User: A leucine sits just past an acidic loop on my target, an ArsR family transcriptional regulator from an unclassified Aquabacterium. How does my nanobody engage it?

Target: MNVSASVAKIVGVLSCYLRQNPLASDTLVGIAQWWLKSDEVSLVDLAHALKQMEQAGVIEASNAADGQVRYRRTGLNAKVDEALDRFIADS

Starting nanobody: QVQLQESGGGLVQAGGSLRLSCAASGRTSLINLVGWFRQAPGKEREFVTAINVVDLATNYADSVKGRFTISRDNAKNTAYLQMNSLKPEDTAVYYCAGTARYIARRVEEYKYWGQGTQVTVSS

Predicted starting complex, target first:
């Protein structure tokens, strides 16, 4: 399996999670543990997946009050829903 | 699958400084944390510090806080251990280690190990 195939699978799982949990927000490690339910997923590959989704305008990063970076979907509208559904179909 | 190679060990006087390097090669995506452990003569291998390879979060043993700094050059897949204000009790073989865990301080949590580099601090 090549790196692109692994990143595409992660993008699909994250997109499915955000469709089912539209208010979810967490750190990189929190996403690995709670959204992907994994103790050992590659954080490098997860970071690539998050960057791809940021570039597509469906995920945004922000600095929380505790100084940690957290990720959430950019909006609760049909446009973001359709983009997430496209990632799921393409994964 | 992953190879870790330490360098930078040697002899230094108390109060001195030394920088260790750990170069990772092979399938480095298998590593989420890079750590340093040390083993003094007659003692068990103990945790010194670790760094997350993506968010660069660090963790230090109490005995080295304020004196040691771990850092990482992601382009080179290399972690560095800057050791300042060295004491004779810092004398040990220093090991670089890697794990897929996100937080780990115990020896048994690390899967990949370097061969070790000797650090000797004379009084």
């Amino acid at each position: 399996m090549n790196v692109s195939a692994s990143v595409a699978k992660i993008v699909g799982v994250l997109s499915c999670y955000l469709r089912q949990n539209p208010l979810a927000s967490d750190t990189l490690v929190g996403i690995a543990q709670w959204w992907l339910k994994s103790d050992e997923v590659s954080l490098v590959d997860l970071a690539h997946a998050l960057k791809q989704m940021e570039q597509a305008g469906v995920i945004e990063a922000s600095n929380a009050a505790d100084g940690q970076v957290r990720y959430r979907r950019t909006g609760l509208n049909a446009k973001v829903d359709e983009a997430l559904d496209r990632f799921i179909a393409d994964s | 699958q992953v190879q870790l190679q330490e360098s930078g060990g040697g002899l230094v006087q108390a109060g001195g400084s030394l920088r260790l390097s750990c170069a990772a090669s092979g399938r480095t995506s298998l590593i989420n944390l890079v750590g340093w452990f040390r083993q003094a003569p007659g003692k068990e291998r103990e945790f010194v510090t670790a760094i997350n390879v993506v968010d660069l979060a660090t963790n230090y043993a109490d005995s080295v806080k304020g004196r040691f700094t771990i850092s990482r050059d992601n382009a080179k897949n290399t972690a560095y251990l800057q050791m300042n204000s060295l004491k004779p009790e810092d004398t040990a073989v220093y090991y670089c280690a890697g794990t897929a865990r996100y937080i780990a301080r115990r020896v048994e949590e690390y899967k990949y190990w370097g061969q070790g580099t000797q650090v000797t601090v004379s009084s």

Reply: All structures and outcomes here are computed, and none has been measured. Numbering runs sequentially along each chain, without an antibody scheme.

That leucine, target L43, meets all three binder loops. N32 in CDR1 rests against it and hydrogen-bonds to the backbone of target V41 and L43. V54 in CDR2 covers target L28, L43 and V44. Y102 in CDR3 spans target V29, A32, Q33, D39, E40 and L43.

User: What happens to the binder with D55N, R101Y and Y102V?

Reply: Predicted affinity decreases sharply, and the starting design remains the incumbent, the best so far. The mutant has no reliable placement. D55 and R101 only graze the target, whereas Y102 makes broad contact and hydrogen-bonds to the target's E40 and V41 backbone. Shrinking it to valine is the likeliest cause.

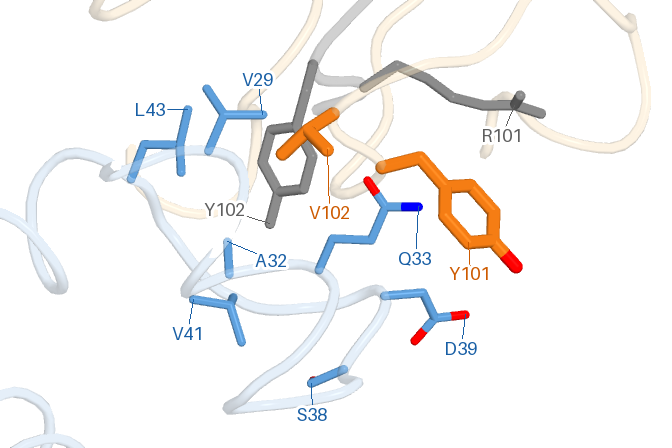
Y102V and R101Y near target V29, D39 and L43, with old side chains gray, new ones orange and target residues blue. Each close-up shows one of several predicted models, with close polar atoms joined by dashes; some don't hold up in repeat predictions, and the text doesn't count them.

User: And S29T, A100G and Y102F?

Reply: These are predicted to boost binding, and all carry forward. T29 keeps the backbone hydrogen bond to target S42, while G100 only brushes target E40, where alanine rested. F102 gives up tyrosine's hydrogen bonds but adds contact with target S38 and lies against V41, suggesting the hydroxyl is dispensable. No single mutation can claim the gain.

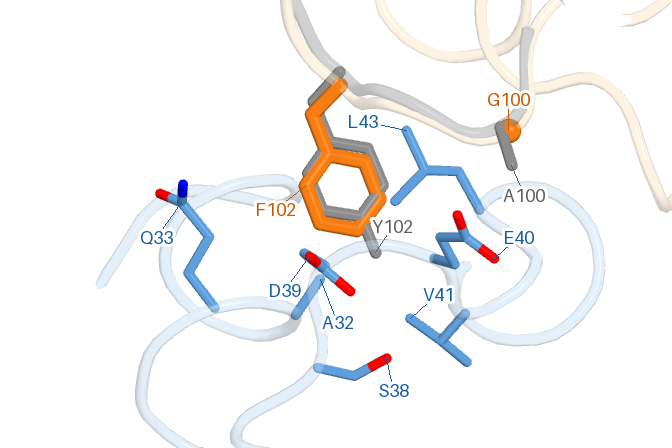
Y102F and A100G beside target S38, E40, V41 and L43.

User: Next, F102I, I103R and R106P, all in CDR3?

Reply: Predicted affinity increases, making this the incumbent. I102 covers less than the ring did, but retains target V29, A32, Q33, D39 and L43 and forms a backbone-to-backbone hydrogen bond with D39. Where I103 had no lasting contact, R103 lies along target V29 and hydrogen-bonds to Q33, plausibly suiting arginine's long stem and polar tip. Position 106 stays off the interface.

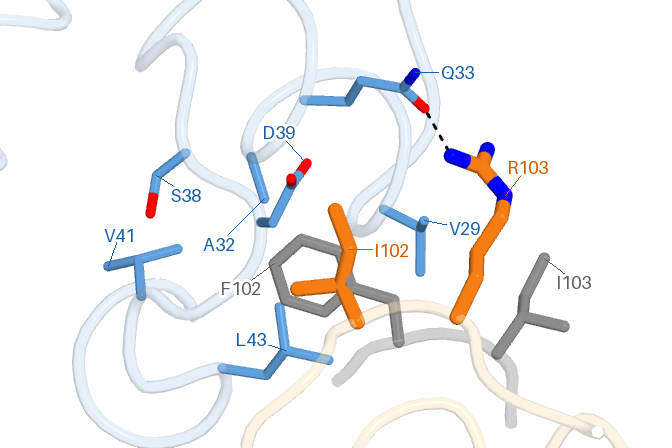
F102I and I103R near target V29, Q33 and D39.

User: What about D55W, G100M and I102K?

Reply: They are predicted to diminish binding greatly, and no dependable complex emerges. Lysine brings a charge to where I102 meets the target's nonpolar V29, A32 and L43. Tryptophan and methionine add bulk at lightly touching positions, so crowding may contribute.

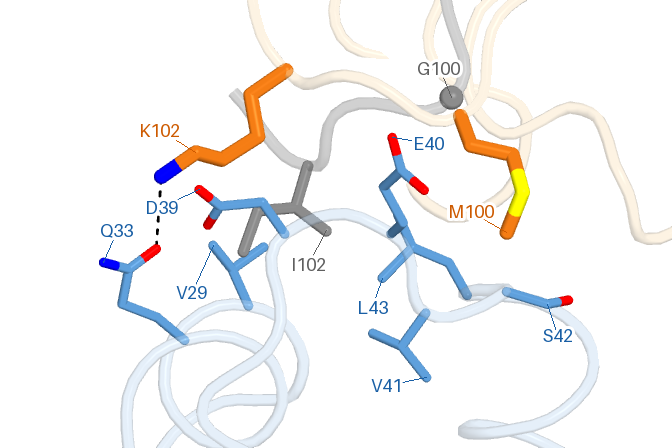
I102K and G100M near target V29, E40 and L43.

User: How do N32K, N52K and V54Y fare?

Reply: Predicted affinity decreases steeply, leaving the docking uncertain. All three positions border target L43. Lysine probably cannot reproduce N32's short reach to the target backbone, and tyrosine may be too large for V54's nonpolar patch.

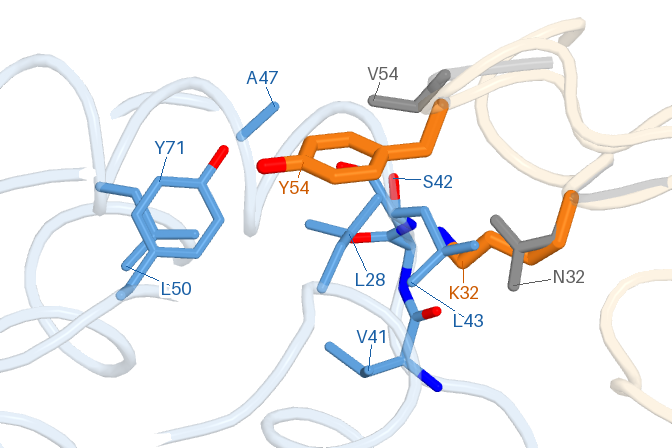
N32K and V54Y overlaid on the incumbent's pose, near target L28, V41 and L43.

User: T29P, N52Q and R103S?

Reply: This mutant is predicted to diminish binding substantially. P29 keeps the bond to target S42, and Q52 in CDR2 sits more firmly against target L43. However, S103 loses target V29 and Q33, and binder I102 slips off target A32 and Q33, which points toward the missing arginine.

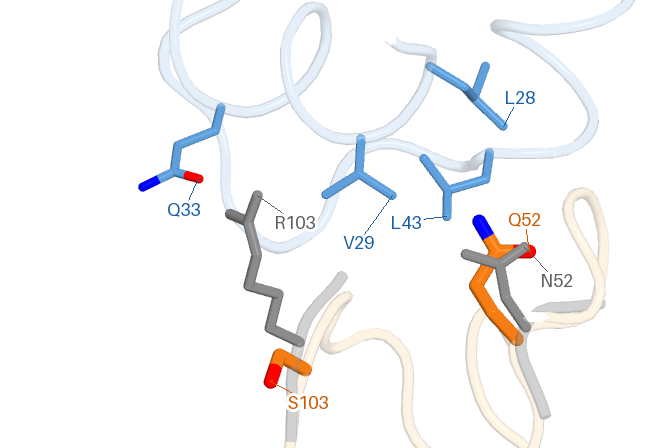
N52Q and R103S near target V29, Q33 and L43.

User: Suppose I combine N32L, G100A and R103V.

Reply: A large decrease in predicted affinity follows, with no trustworthy binding geometry. Neither leucine nor valine can make side-chain hydrogen bonds, so those from N32 to the target backbone and from R103 to target Q33 are both forfeited.

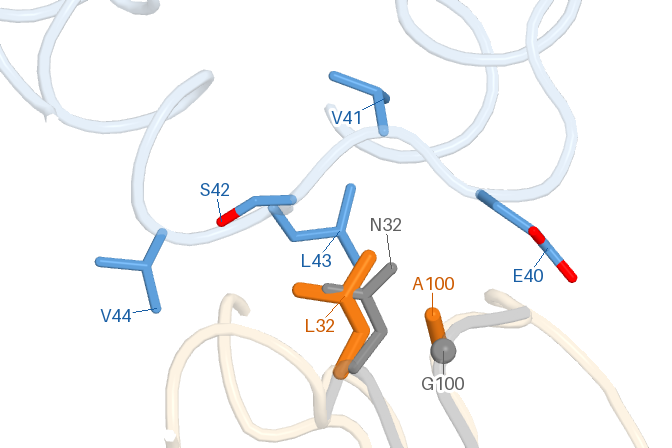
N32L and G100A overlaid on the incumbent's pose, near target E40, V41 and L43.

User: What does R101Y do alone?

Reply: It is predicted to boost binding and joins the incumbent. R101 leans on target E40, while Y101 lies against both D39 and E40. Arginine might seem the natural partner for an acidic loop, but the ring apparently offers a better surface. The same mutation appeared in the first mutant, so a losing combination can conceal a useful change.

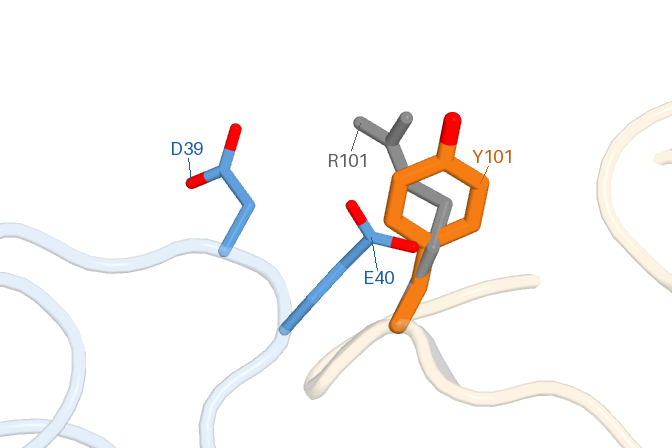
R101Y beside target D39 and E40.

User: Then N32T, D55R and G100A?

Reply: Predicted affinity decreases markedly, and the mutant cannot be placed with confidence. Threonine is polar but shorter than N32, so it may miss the target backbone. D55R also reverses a charge near target L28 and V29, and alanine adds a methyl near the acidic loop.

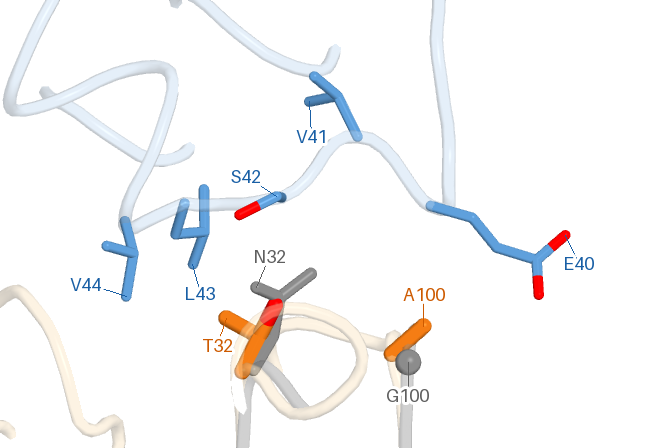
N32T and G100A overlaid on the incumbent's pose, near target E40, V41 and L43.

User: And G100L by itself?

Reply: That mutation is predicted to diminish binding severely, with no settled complex. G100 just skims target D39 and E40. Leucine may not fit there, or CDR3 may need glycine's flexibility. The starting design accommodates alanine, so size seems a reasonable suspect.

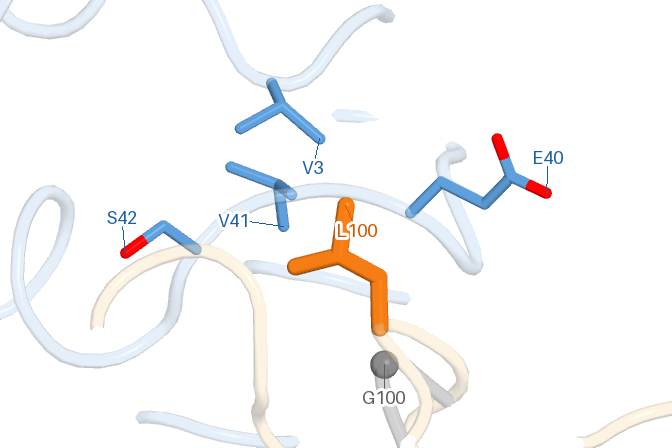
G100L near target E40, V41 and S42.

User: How about T29G, N32S and Y101K?

Reply: Here predicted affinity decreases a great deal, and the orientation becomes unreliable. Glycine removes the side chain that T29 now sets against target V44, serine shortens N32's reach, and lysine replaces the ring on target D39 and E40. Complementary charge does not rescue the combination.

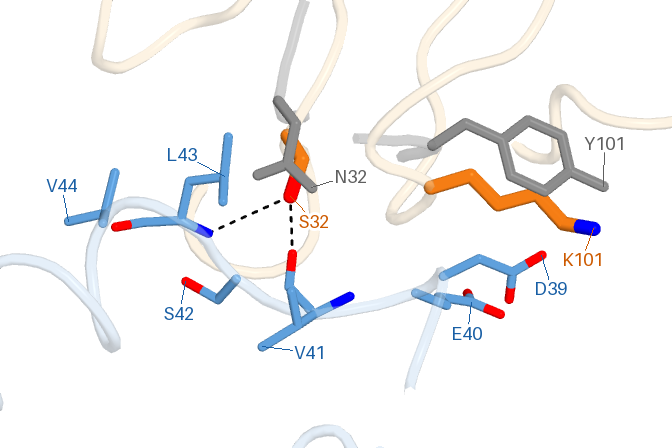
N32S and Y101K near target D39, E40 and L43.

User: What of V53H, in CDR2?

Reply: It is predicted to diminish binding strongly, leaving no credible arrangement. V53 makes only glancing contact with target V44, so the contacts do not explain the loss. Histidine may disturb the loop's shape.

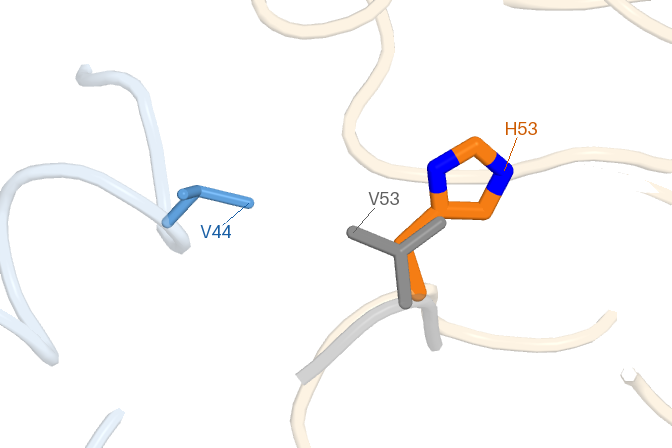
V53H beside target V44.

User: T29Y, V54W and I102Y?

Reply: Predicted affinity decreases heavily, and the docking is unresolved. Large rings replace compact side chains around target L43 and V44. Tyrosine fits at 102 in the starting design, so crowding at 29 or 54, or the altered CDR3, may be responsible.

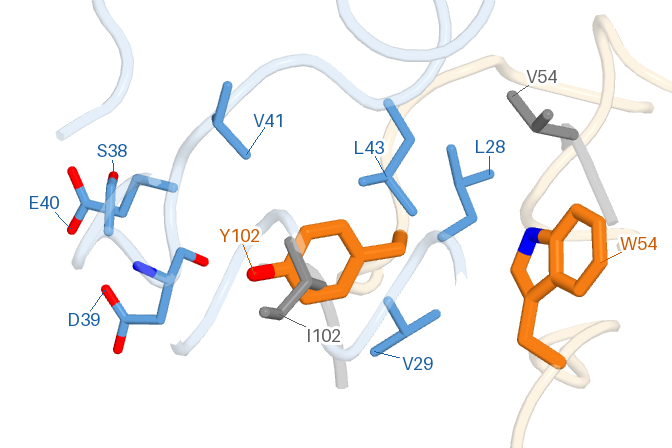
I102Y and V54W near target L28, V29 and L43.

User: What comes of N32L, Y101R and I102R?

Reply: Together they are predicted to diminish binding drastically, without a convincing complex. Leucine removes N32's hydrogen-bonding amide, position 101 returns to the less favored arginine, and R102 brings charge to target V29 and L43. Each could contribute.

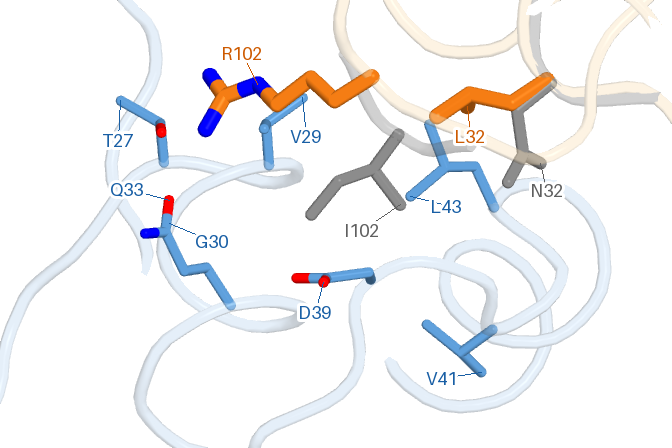
I102R and N32L overlaid on the incumbent's pose, near target V29, V41 and L43.

User: And N32H, Y101F and I102F?

Reply: The decrease in predicted affinity is large, and placement is doubtful. F102 is tolerated in an earlier incumbent, and F101 keeps a ring for target D39 and E40. Suspicion falls on histidine, which may not match N32's hydrogen-bond geometry, though it is not tested alone.

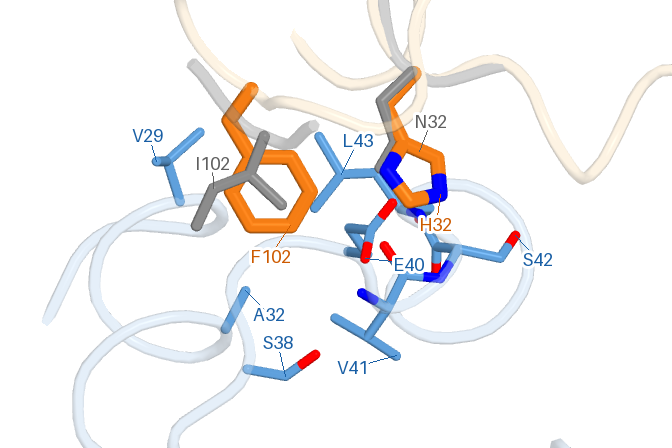
I102F and N32H overlaid on the incumbent's pose, near target A32, V41 and L43.

User: What does R103G do?

Reply: Alone, it is predicted to diminish binding considerably. Contact with target V29 and the hydrogen bond to Q33 disappear, and binder I102 loses target A32 and Q33. This echoes the R103S mutant and suggests that arginine also holds its neighbor against the helix.

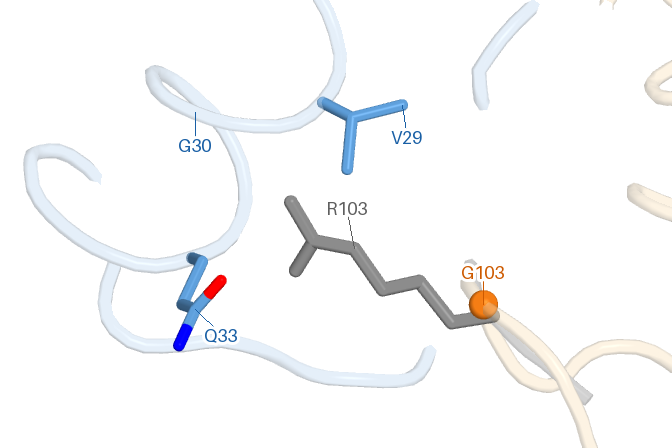
R103G near target V29, G30 and Q33.

User: N32Q, I102E and R103E?

Reply: Predicted affinity decreases sharply, with no well-defined complex. Glutamine keeps N32's amide but extends it, perhaps too far. The glutamates replace side chains that grip the target helix, and may be repelled by target D39 and E40.

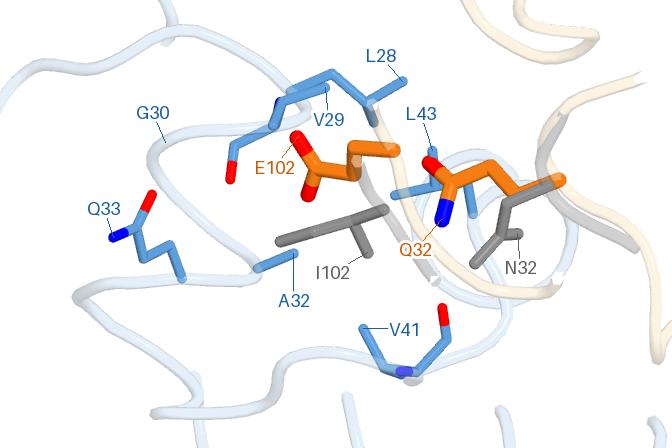
I102E and N32Q overlaid on the incumbent's pose, near target V29, Q33 and L43.

User: What about T29I, N52R and I102E?

Reply: They are predicted to diminish binding greatly, and the mutant's position is uncertain. E102 and R52 both bring charge toward target V29 and L43, which probably prefer nonpolar partners. T29's hydrogen bond uses the backbone, so isoleucine need not break it.

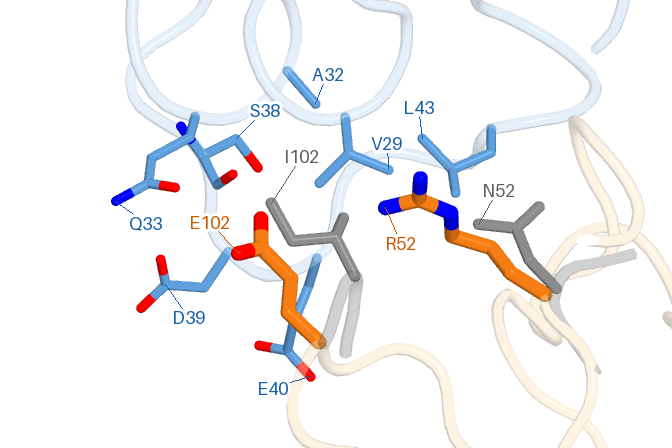
I102E and N52R overlaid on the incumbent's pose, near target V29, D39 and L43.

User: And V54I, Y101G and R103E?

Reply: Predicted affinity decreases steeply, again without reliable docking. Glycine strips the ring from target D39 and E40, and glutamate replaces the arginine bonded to target Q33. Those losses could mask any effect of the modest V54I change against target L28, L43 and V44.

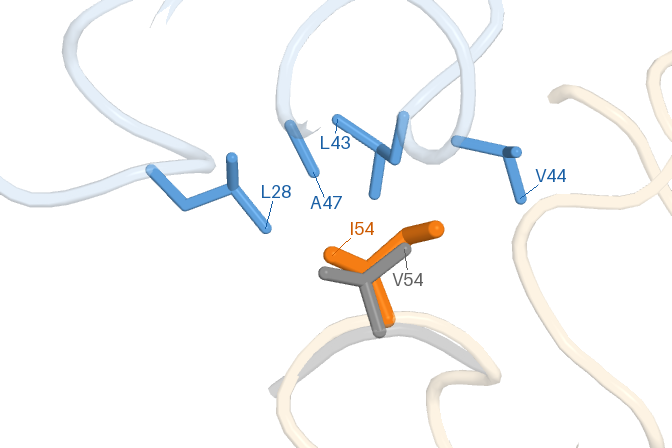
V54I overlaid on the incumbent's pose, near target L28, L43 and V44.

User: Which design is best overall, and what does this target want?

Reply: The best is the incumbent carrying S29T, A100G, R101Y, Y102I, I103R and R106P. Its predicted affinity is far above the starting design's, though the modelled interface is only moderately confident.

Final nanobody: QVQLQESGGGLVQAGGSLRLSCAASGRTTLINLVGWFRQAPGKEREFVTAINVVDLATNYADSVKGRFTISRDNAKNTAYLQMNSLKPEDTAVYYCAGTGYIRARPVEEYKYWGQGTQVTVSS

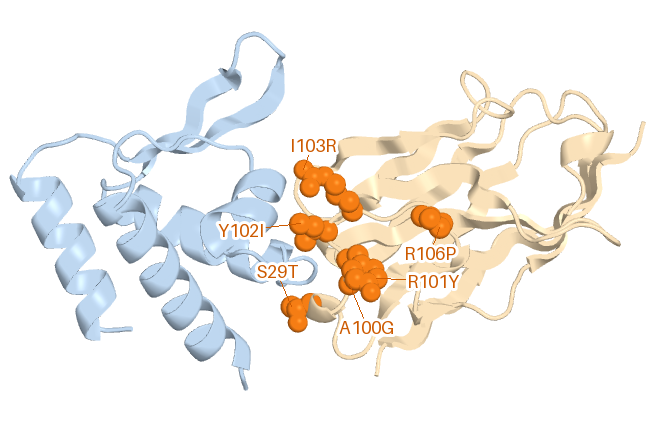
The final complex, with the target pale blue, the binder pale orange and side chains that differ from the start as orange spheres.

The predictions favor compact nonpolar side chains around target L43: binder V54 toward L28 and V44, and I102 toward V29 and A32. They favor a ring at 101 against target D39 and E40, and arginine at 103 reaching over V29 to Q33. Both preferences are supported by single mutations. In CDR1, T29 holds target S42 through a backbone bond, and N32's short amide binds the backbone of V41 and L43. Every mutant replacing N32 fares far worse, though always alongside other mutations.

The predictions argue against leucine at 100, histidine at 53 and trimming R103. Less directly, they disfavor charge at 102 and large rings at 54.